Reshaping a minibinder for a GNAT family acetyltransferase

A tryptophan, set in a loop beside a proline, marks one side of a site otherwise built mostly from strands. The target is a GNAT family acetyltransferase from Priestia, and its binder has 63 residues. All structures here are predicted, and all effects on binding are computed from them rather than measured.

Target sequence: MKTEVRLLTDEDLKEAAIIYTNVFSARPWNEPWSINTAYARLYDISKTPGYIGIGYFHSENNKLTGFIVGNEEQWANYKTFYVNEICVLSSTQQTGIGTSFYLSLTSYLYKKK

Starting binder: MELRLLGEKEITNPVTGDTLYIAVYEDEDGDLVIDAEIEANDPDADAIAFRAREFDLQLKLNR

Co-folded model of the target and the binder:
């Protein structure tokens, strides 16, 4: 499977919300998400200072297959990277290594000023 | 291209038993590069997820 990794746009969050809803409405979480509330959650995360959102897209059909959303935070005298959510759908090519890794992400630290 | 490791962490998801290895690097321009490796505890799982609200999922960055 060939994949593309890039930064998430606001439009991509709509597709991410579908994944989020399906994952967290199922076991073991069983949370009553809707696409609208999942989108609202992801949108709020995307407006957090230091936000980094990265998507993993299937190159043939451009479908989102996984994402990481989080933010860089200032602590006392160092920075931290806080990982809000990671969701990755299983790959049809899980044989051998299973689902151990098909998400490799490149990101940028965007300073507000 | 030369990457400088800023921080890394290995975590087992306490809810699902899935494992995550995540590393954050700095490239030559000072931009972050994130690398993640995951493994499902259940080989038939349809998805893998990690959430900060379930456990302390953050990395100290040496920068």
């Amino acid at each position: 499977m060939k994949t593309e990794v890039r930064l998430l746009t606001d439009e991509d969050l709509k597709e991410a919300a579908i994944i989020y809803t399906n994952v967290f409405s199922a076991r073991p979480w069983n949370e009553p998400w809707s696409i609208n509330t999942a989108y609202a959650r992801l949108y709020d995360i995307s407006k957090t200072p230091g936000y980094i959102g990265i998507g993993y897209f299937h190159s043939e059909n451009n479908k989102l297959t996984g994402f990481i959303v989080g933010n860089e935070e200032q602590w006392a005298n160092y920075k931290t990277f806080y990982v809000n959510e990671i969701c990755v759908l299983s790959s049809t090519q899980q044989t051998g290594i299973g689902t151990s890794f098909y998400l490799s992400l490149t990101s940028y630290l965007y300073k507000k000023k | 291209m030369e990457l400088r490791l800023l921080g890394e962490k290995e975590i087992t998801n306490p809810v699902t038993g899935d494992t995550l290895y995540i590393a954050v690097y700095e490239d030559e321009d000072g931009d972050l590069v994130i690398d993640a490796e995951i493994e499902a505890n259940d080989p038939d799982a349809d998805a893998i997820a990690f959430r900060a609200r379930e456990f302390d999922l953050q990395l100290k960055l040496n920068r």

The binder's fourth and fifth strands pair with the target's backbone between Lys79 and Val88, while binder Thr16 and Ala49 meet the tryptophan, Trp29. Each mutant carries replacements in the binder and is compared with the parent sequence, the best design so far.

The first mutant combines V15K and K60R, and its predicted affinity is improved. Lys15, in a loop, keeps valine's contact with target Pro28 and also reaches Trp29. On the fifth strand, Arg60 rests against target Tyr78 as lysine did. Binder Ala52 gains a backbone hydrogen bond to target Val83. Neither replacement is tested alone, and both enter the parent sequence.

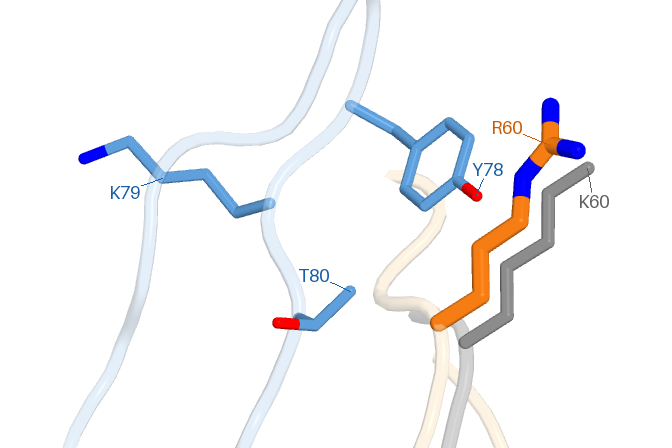
K60R beside target Tyr78, Lys79 and Thr80, with the old side chain gray, the new one orange and target residues blue. The close-ups each come from a single predicted structure, whose polar contacts are dashed; a bond that most other predictions lack is treated as absent in the text.

If A47V and L61F were made, binding would probably be severely compromised. Val47, on the fourth strand, adds target Val23 to its contact with Leu89. Phe61, on the fifth, loses leucine's contact with target Phe81, perhaps because a rigid ring fits there poorly. Binder Lys15 and Thr16 also let go of target Trp29. The parent sequence stays.

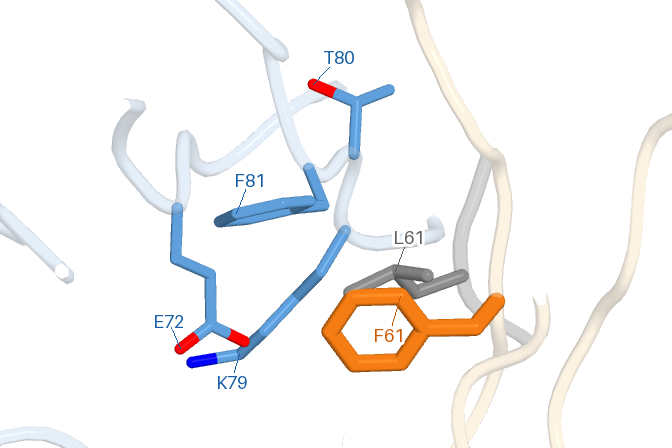
L61F with target Glu72, Lys79, Thr80 and Phe81.

The mutant with D35E, A47R, F50L and L61I is predicted to engage the target less strongly than the parent sequence. On the third strand, the longer Glu35 loses aspartate's hydrogen bond to target Thr106. Arg47 adds target Val23, but Leu50 and Ile61 give up side-chain packing with target Ile86 and Phe81, respectively. Both keep their backbone bonds, which suggests that strand pairing is only part of the fit.

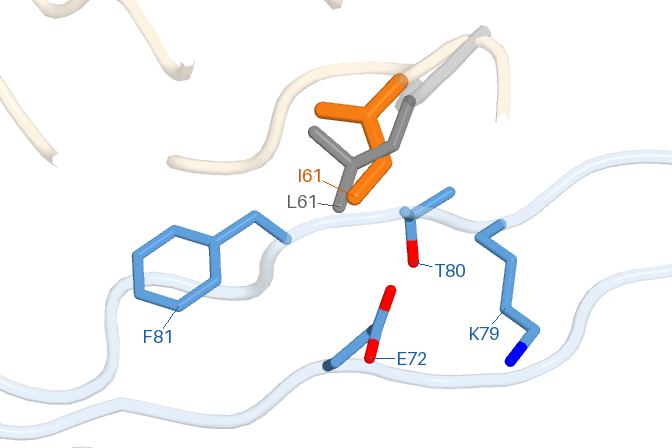
L61I with target Glu72, Lys79, Thr80 and Phe81.

For I34N with R60I, modelled affinity is greatly compromised. Ile34, on the third strand, lies against target Ile54 and Phe81 and bonds to Ser107. Asparagine keeps none of this, and its polar amide is probably a poor partner for those hydrophobic residues. Ile60 still meets target Tyr78, so suspicion falls mainly on position 34.

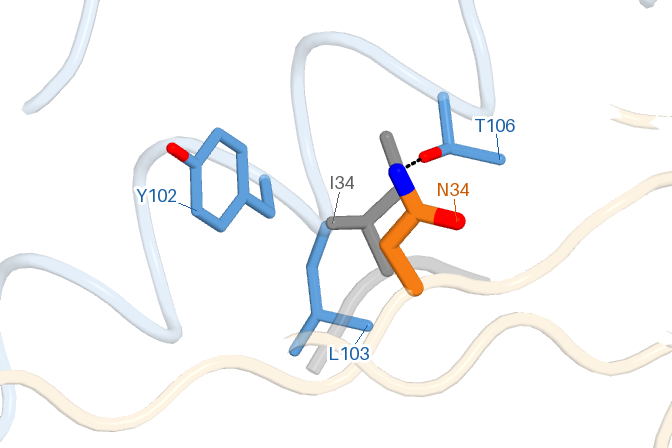
I34N near target Tyr102, Leu103 and Thr106, with the old binder laid onto the new pose.

With D31N, A36I and I48Y, binding would probably be improved. Ile36 extends from the third strand to target Ile68, which alanine did not reach. Tyr48, on the fourth, keeps the backbone bond to target Val88 and trades packing with Phe101 for Val88 and Ser90. Fuller packing may outweigh the contacts with target Tyr110 and Lys111 that position 31 loses in this model. All three replacements are carried forward.

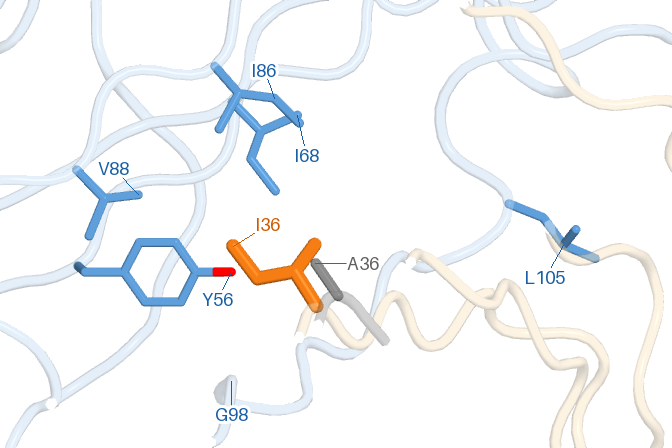
A36I among target Tyr56, Ile68, Ile86, Val88 and Leu105.

The E37D and Q58V mutant is expected to bind about as strongly as the parent sequence. Asp37 hydrogen-bonds to target Ser104, where glutamate had no lasting partner, and Val58 touches target Thr80 as well as Tyr82. These added contacts bring no clear benefit, and neither replacement is kept.

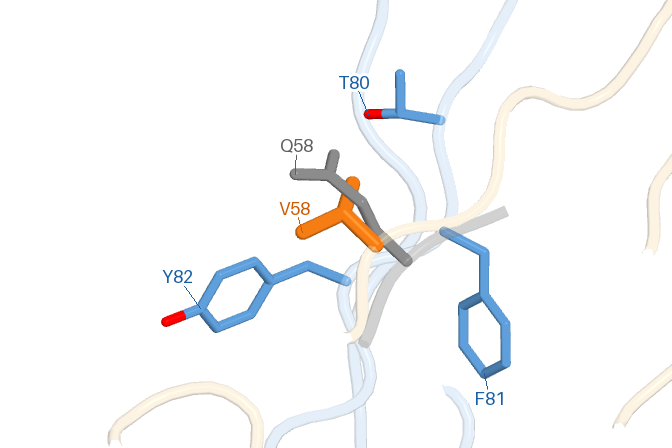
Q58V with target Thr80, Phe81 and Tyr82.

Predicted affinity for I36A, Y48I and E54D together is sharply compromised. The two reversions remove packing against target Ile68, Val88 and Ser90, and binder Arg51 loses its hydrogen bond to target Tyr20. Asp54, in a loop, preserves glutamate's bond to target Trp29, making the reversions the likelier cause.

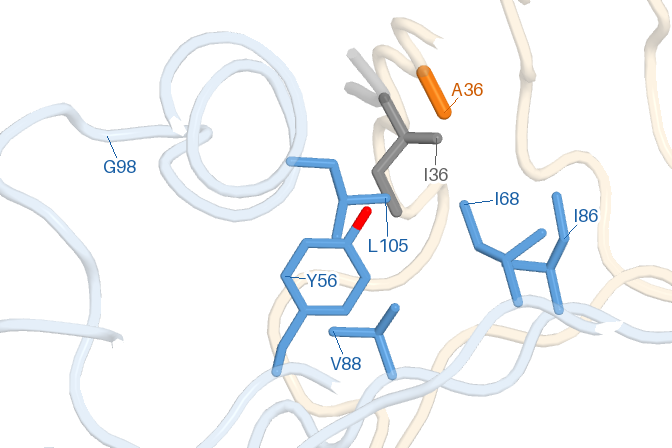
I36A among target Tyr56, Ile68, Ile86, Val88 and Leu105.

If K15I, A49Y, A52Y and L57I were made, binding would probably be far weaker. Ile15 gains target Trp29, the tyrosines add target Val23 and Asn84, and Ile57 holds target Val83 as leucine did. However, binder Thr16 and Glu54 both lose target Trp29. Large rings in place of methyl groups may disturb the arrangement around that tryptophan.

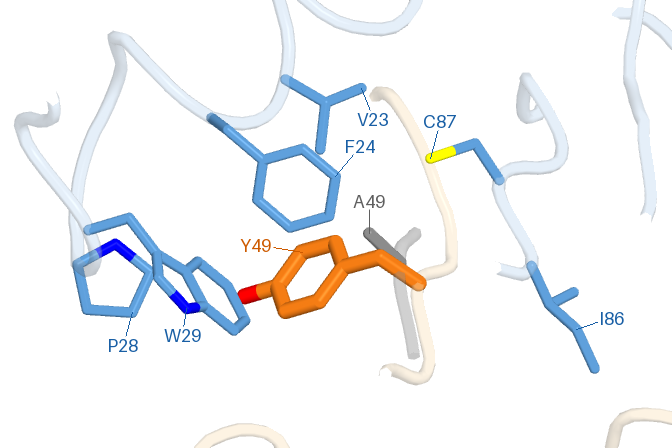
A49Y with target Val23, Phe24, Pro28, Trp29 and Cys87.

The mutant carrying E39R, A40P, E54D and Q58T is predicted to engage the target more strongly than the parent sequence. Where the third strand runs into a loop, two previously unengaged positions find partners: Arg39 lies against target Tyr102, and Pro40 against Phe101. The shorter Asp54 keeps the bond to target Trp29 while no longer approaching target Glu31, plausibly easing charge repulsion. Position 58 shifts from target Tyr82 to Thr80. All four join the parent sequence.

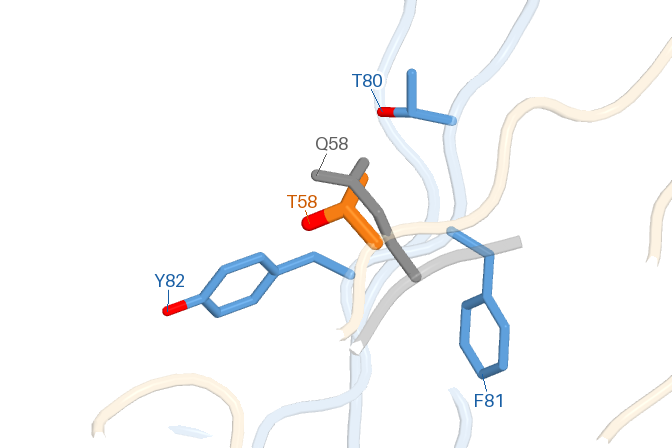
Q58T with target Thr80, Phe81 and Tyr82.

Computed affinity for M1V, D35I and I36W is heavily compromised. Val1 loses methionine's contact with target Tyr108, and the Ile35 side chain cannot hydrogen-bond to target Thr106. Trp36 reaches target Tyr56, Ile86 and Val88 but leaves Ile68. Its bulk may displace its neighbours, since binder Ile34 and Ile38 lose target Ile54 and Val88, respectively.

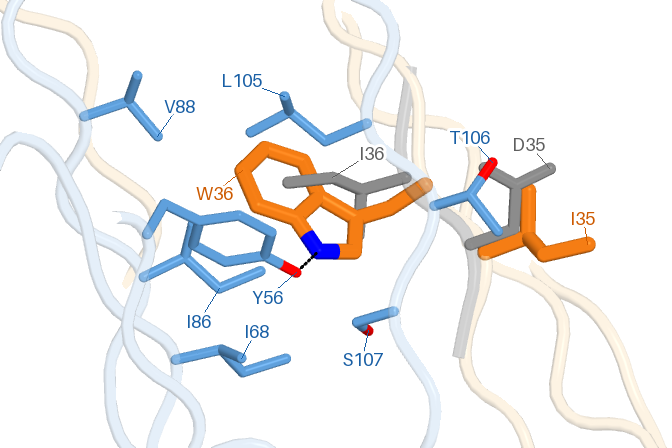
I36W and D35I with target Tyr56, Ile68, Ile86, Val88, Leu105 and Thr106.

With Y48I and A52P, binding would probably suffer greatly. Ile48 gives up tyrosine's contact with target Ser90. In the loop after the fourth strand, Pro52 loses alanine's backbone bonds to target Val83 and Asn84. Proline has no amide hydrogen and restricts the backbone, which may explain their loss.

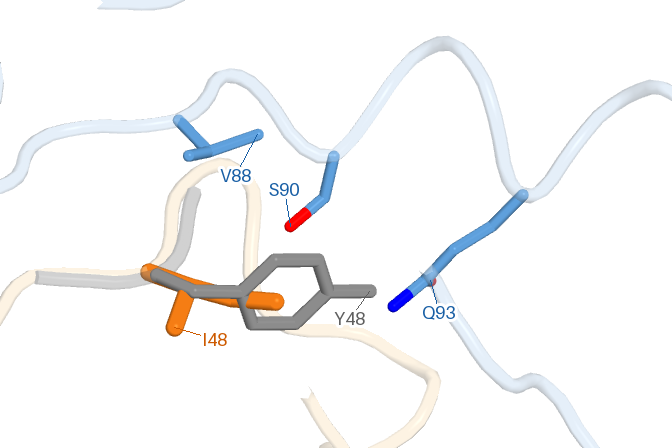
Y48I with target Val88, Ser90 and Gln93.

The I36V, R39E and Y48I mutant is modelled as binding far less strongly than the parent sequence. Val36, one carbon smaller, keeps its backbone bond but stops packing against target Ile68 and Leu105. Glu39 loses target Tyr102, and Ile48 exchanges target Ser90 for Phe101. Any of these changes could contribute.

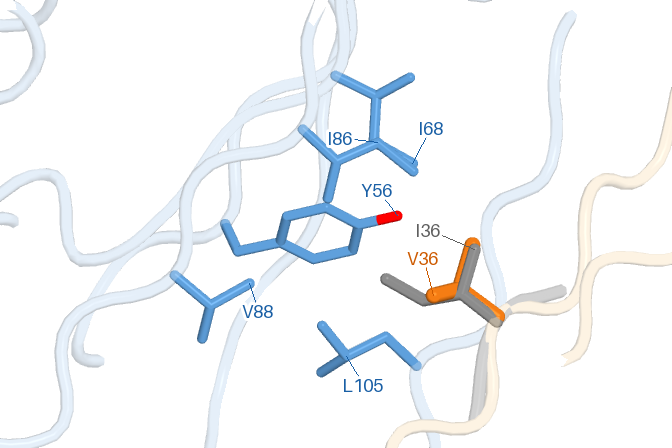
I36V among target Tyr56, Ile68, Ile86, Val88 and Leu105.

For I38M, D46H, F50L and L61N, predicted affinity is severely compromised. In the parent sequence, Ile38, Phe50 and Leu61 cover hydrophobic target residues including Val88, Ile86 and Phe81, while Asp46 bonds to target Ser90. The mutant cannot be placed reliably on the target, so its contacts offer no explanation.

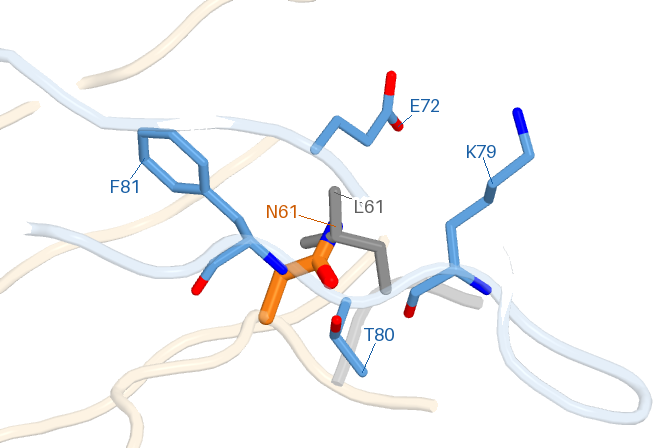
L61N laid onto the earlier design's pose, with target Glu72, Lys79, Thr80 and Phe81.

If T16S and A52G were made, binding would probably be compromised. Each removes a methyl group from a loop. Ser16 only grazes target Pro28 and loses Trp29, while Gly52 keeps its backbone bonds but no longer packs against target Tyr82. Binder Asp54 also loses its bond to target Trp29. Even small nonpolar contacts seem to matter here.

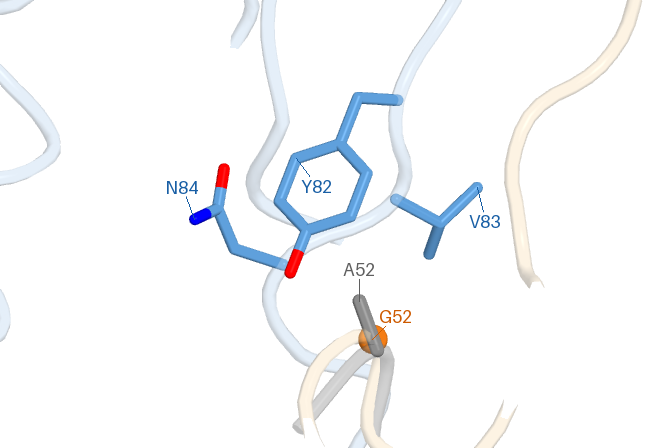
A52G with target Tyr82, Val83 and Asn84.

The mutant with D29E, A49D and R60A is expected to engage the target much less strongly than the parent sequence. Binder position 29 still has no stable partner, and Ala60 still touches target Tyr78. Asp49 gains a hydrogen bond to target Trp29 but brings a charge among Val23, Phe24 and Cys87, where shedding water is probably costly. Binder Arg51 also loses its bond to target Tyr20 and its salt bridge to Glu85.

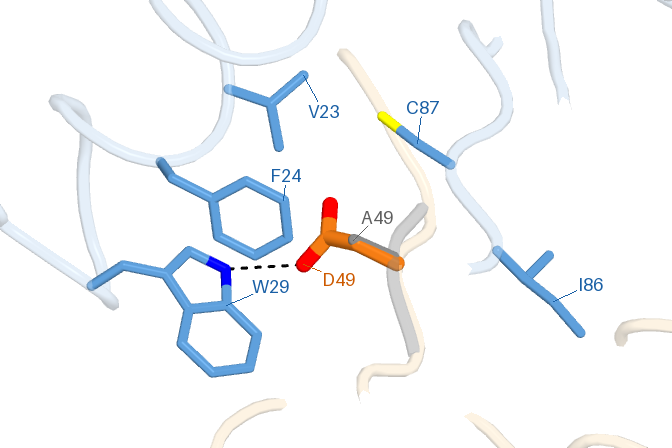
A49D with target Val23, Phe24, Trp29, Ile86 and Cys87.

Modelled affinity for L20H with L59V is greatly reduced. On the second strand, leucine's packing against target Ile86 dwindles to a glancing contact with the more polar His20. Val59 retains the backbone bond to target Phe81. Binder Arg51 again parts from target Tyr20 and Glu85, so some of the harm may be indirect.

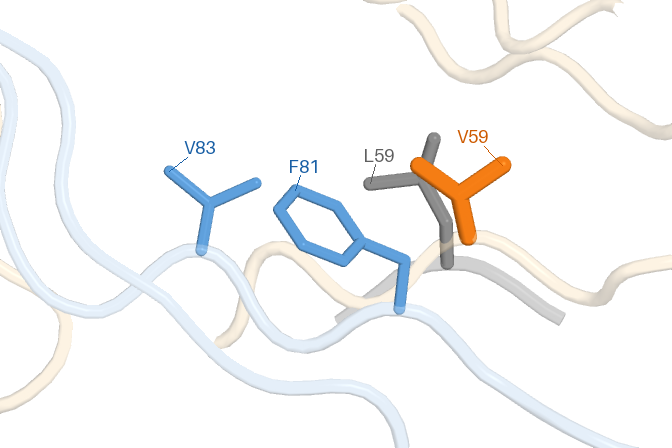
L59V with target Phe81 and Val83.

With A47R and A52I, binding would probably be badly compromised. The original alanines sit against target Leu89 and Tyr82. A branched side chain may strain the closely paired backbone at position 52, but the prediction yields no trustworthy complex in which to check this.

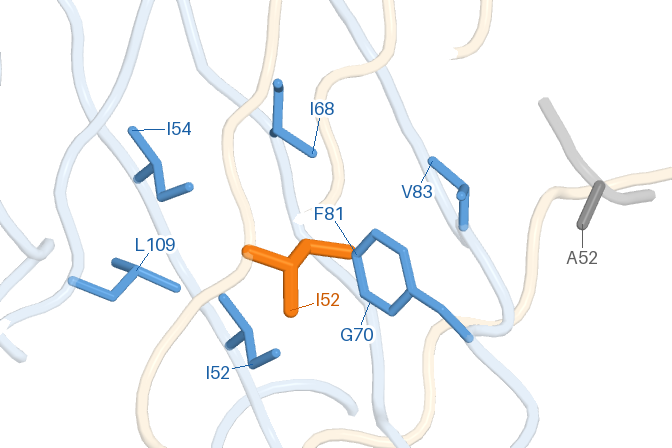
A52I laid onto the earlier design's pose, with target Ile52, Ile54, Ile68, Phe81 and Val83.

The I36P, R53E, F55D and R60K mutant is predicted to bind less strongly than the parent sequence. Pro36 and Lys60 keep their predecessors' partners, loop position 55 remains unengaged, and Glu53 gains a salt bridge to target Arg41. The cost may lie elsewhere: binder Phe50 stops packing against target Ile86, and binder Ala52 loses its bond to target Val83.

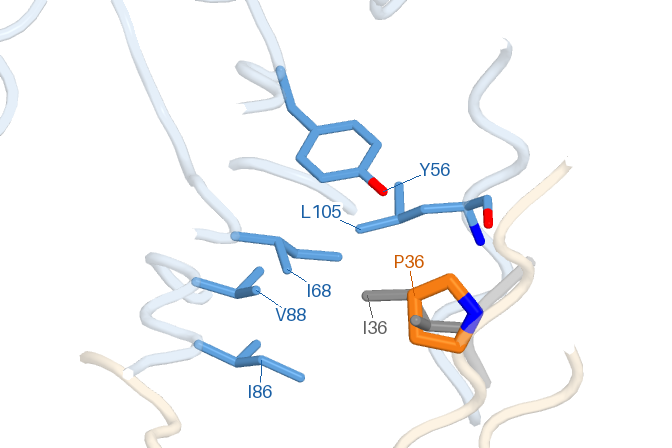
I36P among target Tyr56, Ile68, Ile86, Val88 and Leu105.

For I38Y, T58H and R60K, computed affinity is sharply compromised. His58 gains a hydrogen bond to target Glu73, and Lys60 stays on target Tyr78. Tyr38 keeps its backbone pairing but loses isoleucine's packing against target Val88 and Leu103, suggesting that its ring fits this hydrophobic spot poorly. Binder Arg51 loses target Tyr20 as well.

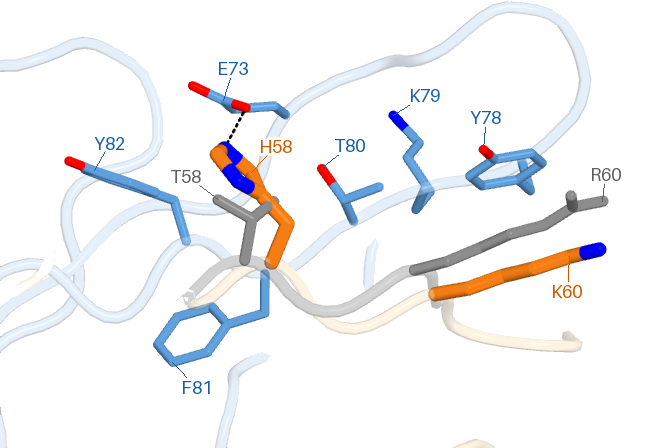
T58H and R60K with target Glu73, Tyr78, Thr80 and Tyr82.

The best design overall carries V15K, D31N, A36I, E39R, A40P, I48Y, E54D, Q58T and K60R. Its interface is modelled with confidence, and it is predicted to bind far better than the starting binder.

Final binder: MELRLLGEKEITNPKTGDTLYIAVYEDEDGNLVIDIEIRPNDPDADAYAFRARDFDLTLRLNR

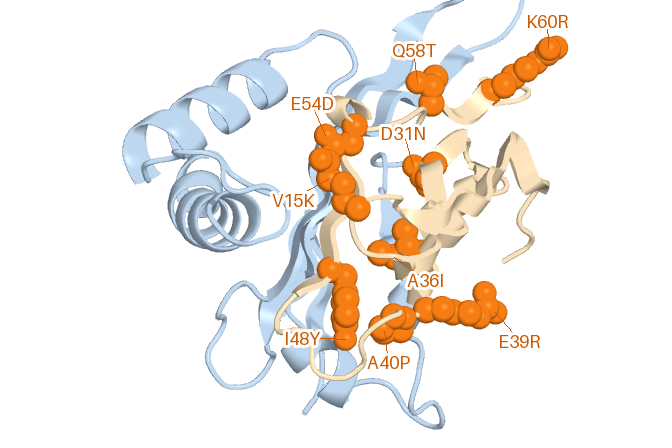
The final complex, with the target pale blue, the binder pale orange and side chains that differ from the start as orange spheres.

Against this target, the predictions favor a binder whose third, fourth and fifth strands pair with the target's backbone and add closely fitted hydrophobic side chains. On the binder, that means isoleucine at 34, 36 and 38, Leu20 and Phe50 against target Ile86, and Leu61 against target Phe81. They also favor Tyr48 beside target Ser90, Arg39 and Pro40 on the target's aromatic rings, and small alanines at 47, 49 and 52. Binder Lys15, Thr16 and Asp54 surround target Trp29, while binder Arg51 links target Tyr20, Glu31 and Glu85.

Because the replacements come in groups, each preference is an inference. With that caution, the predictions argue against polar side chains at binder positions 20 and 34, charge or bulk at 49, large rings at 36, 38 and 61, and trimming Ile36 or replacing Ala52. They favor added packing that leaves the backbone pairing and the bonds of binder Arg51 intact.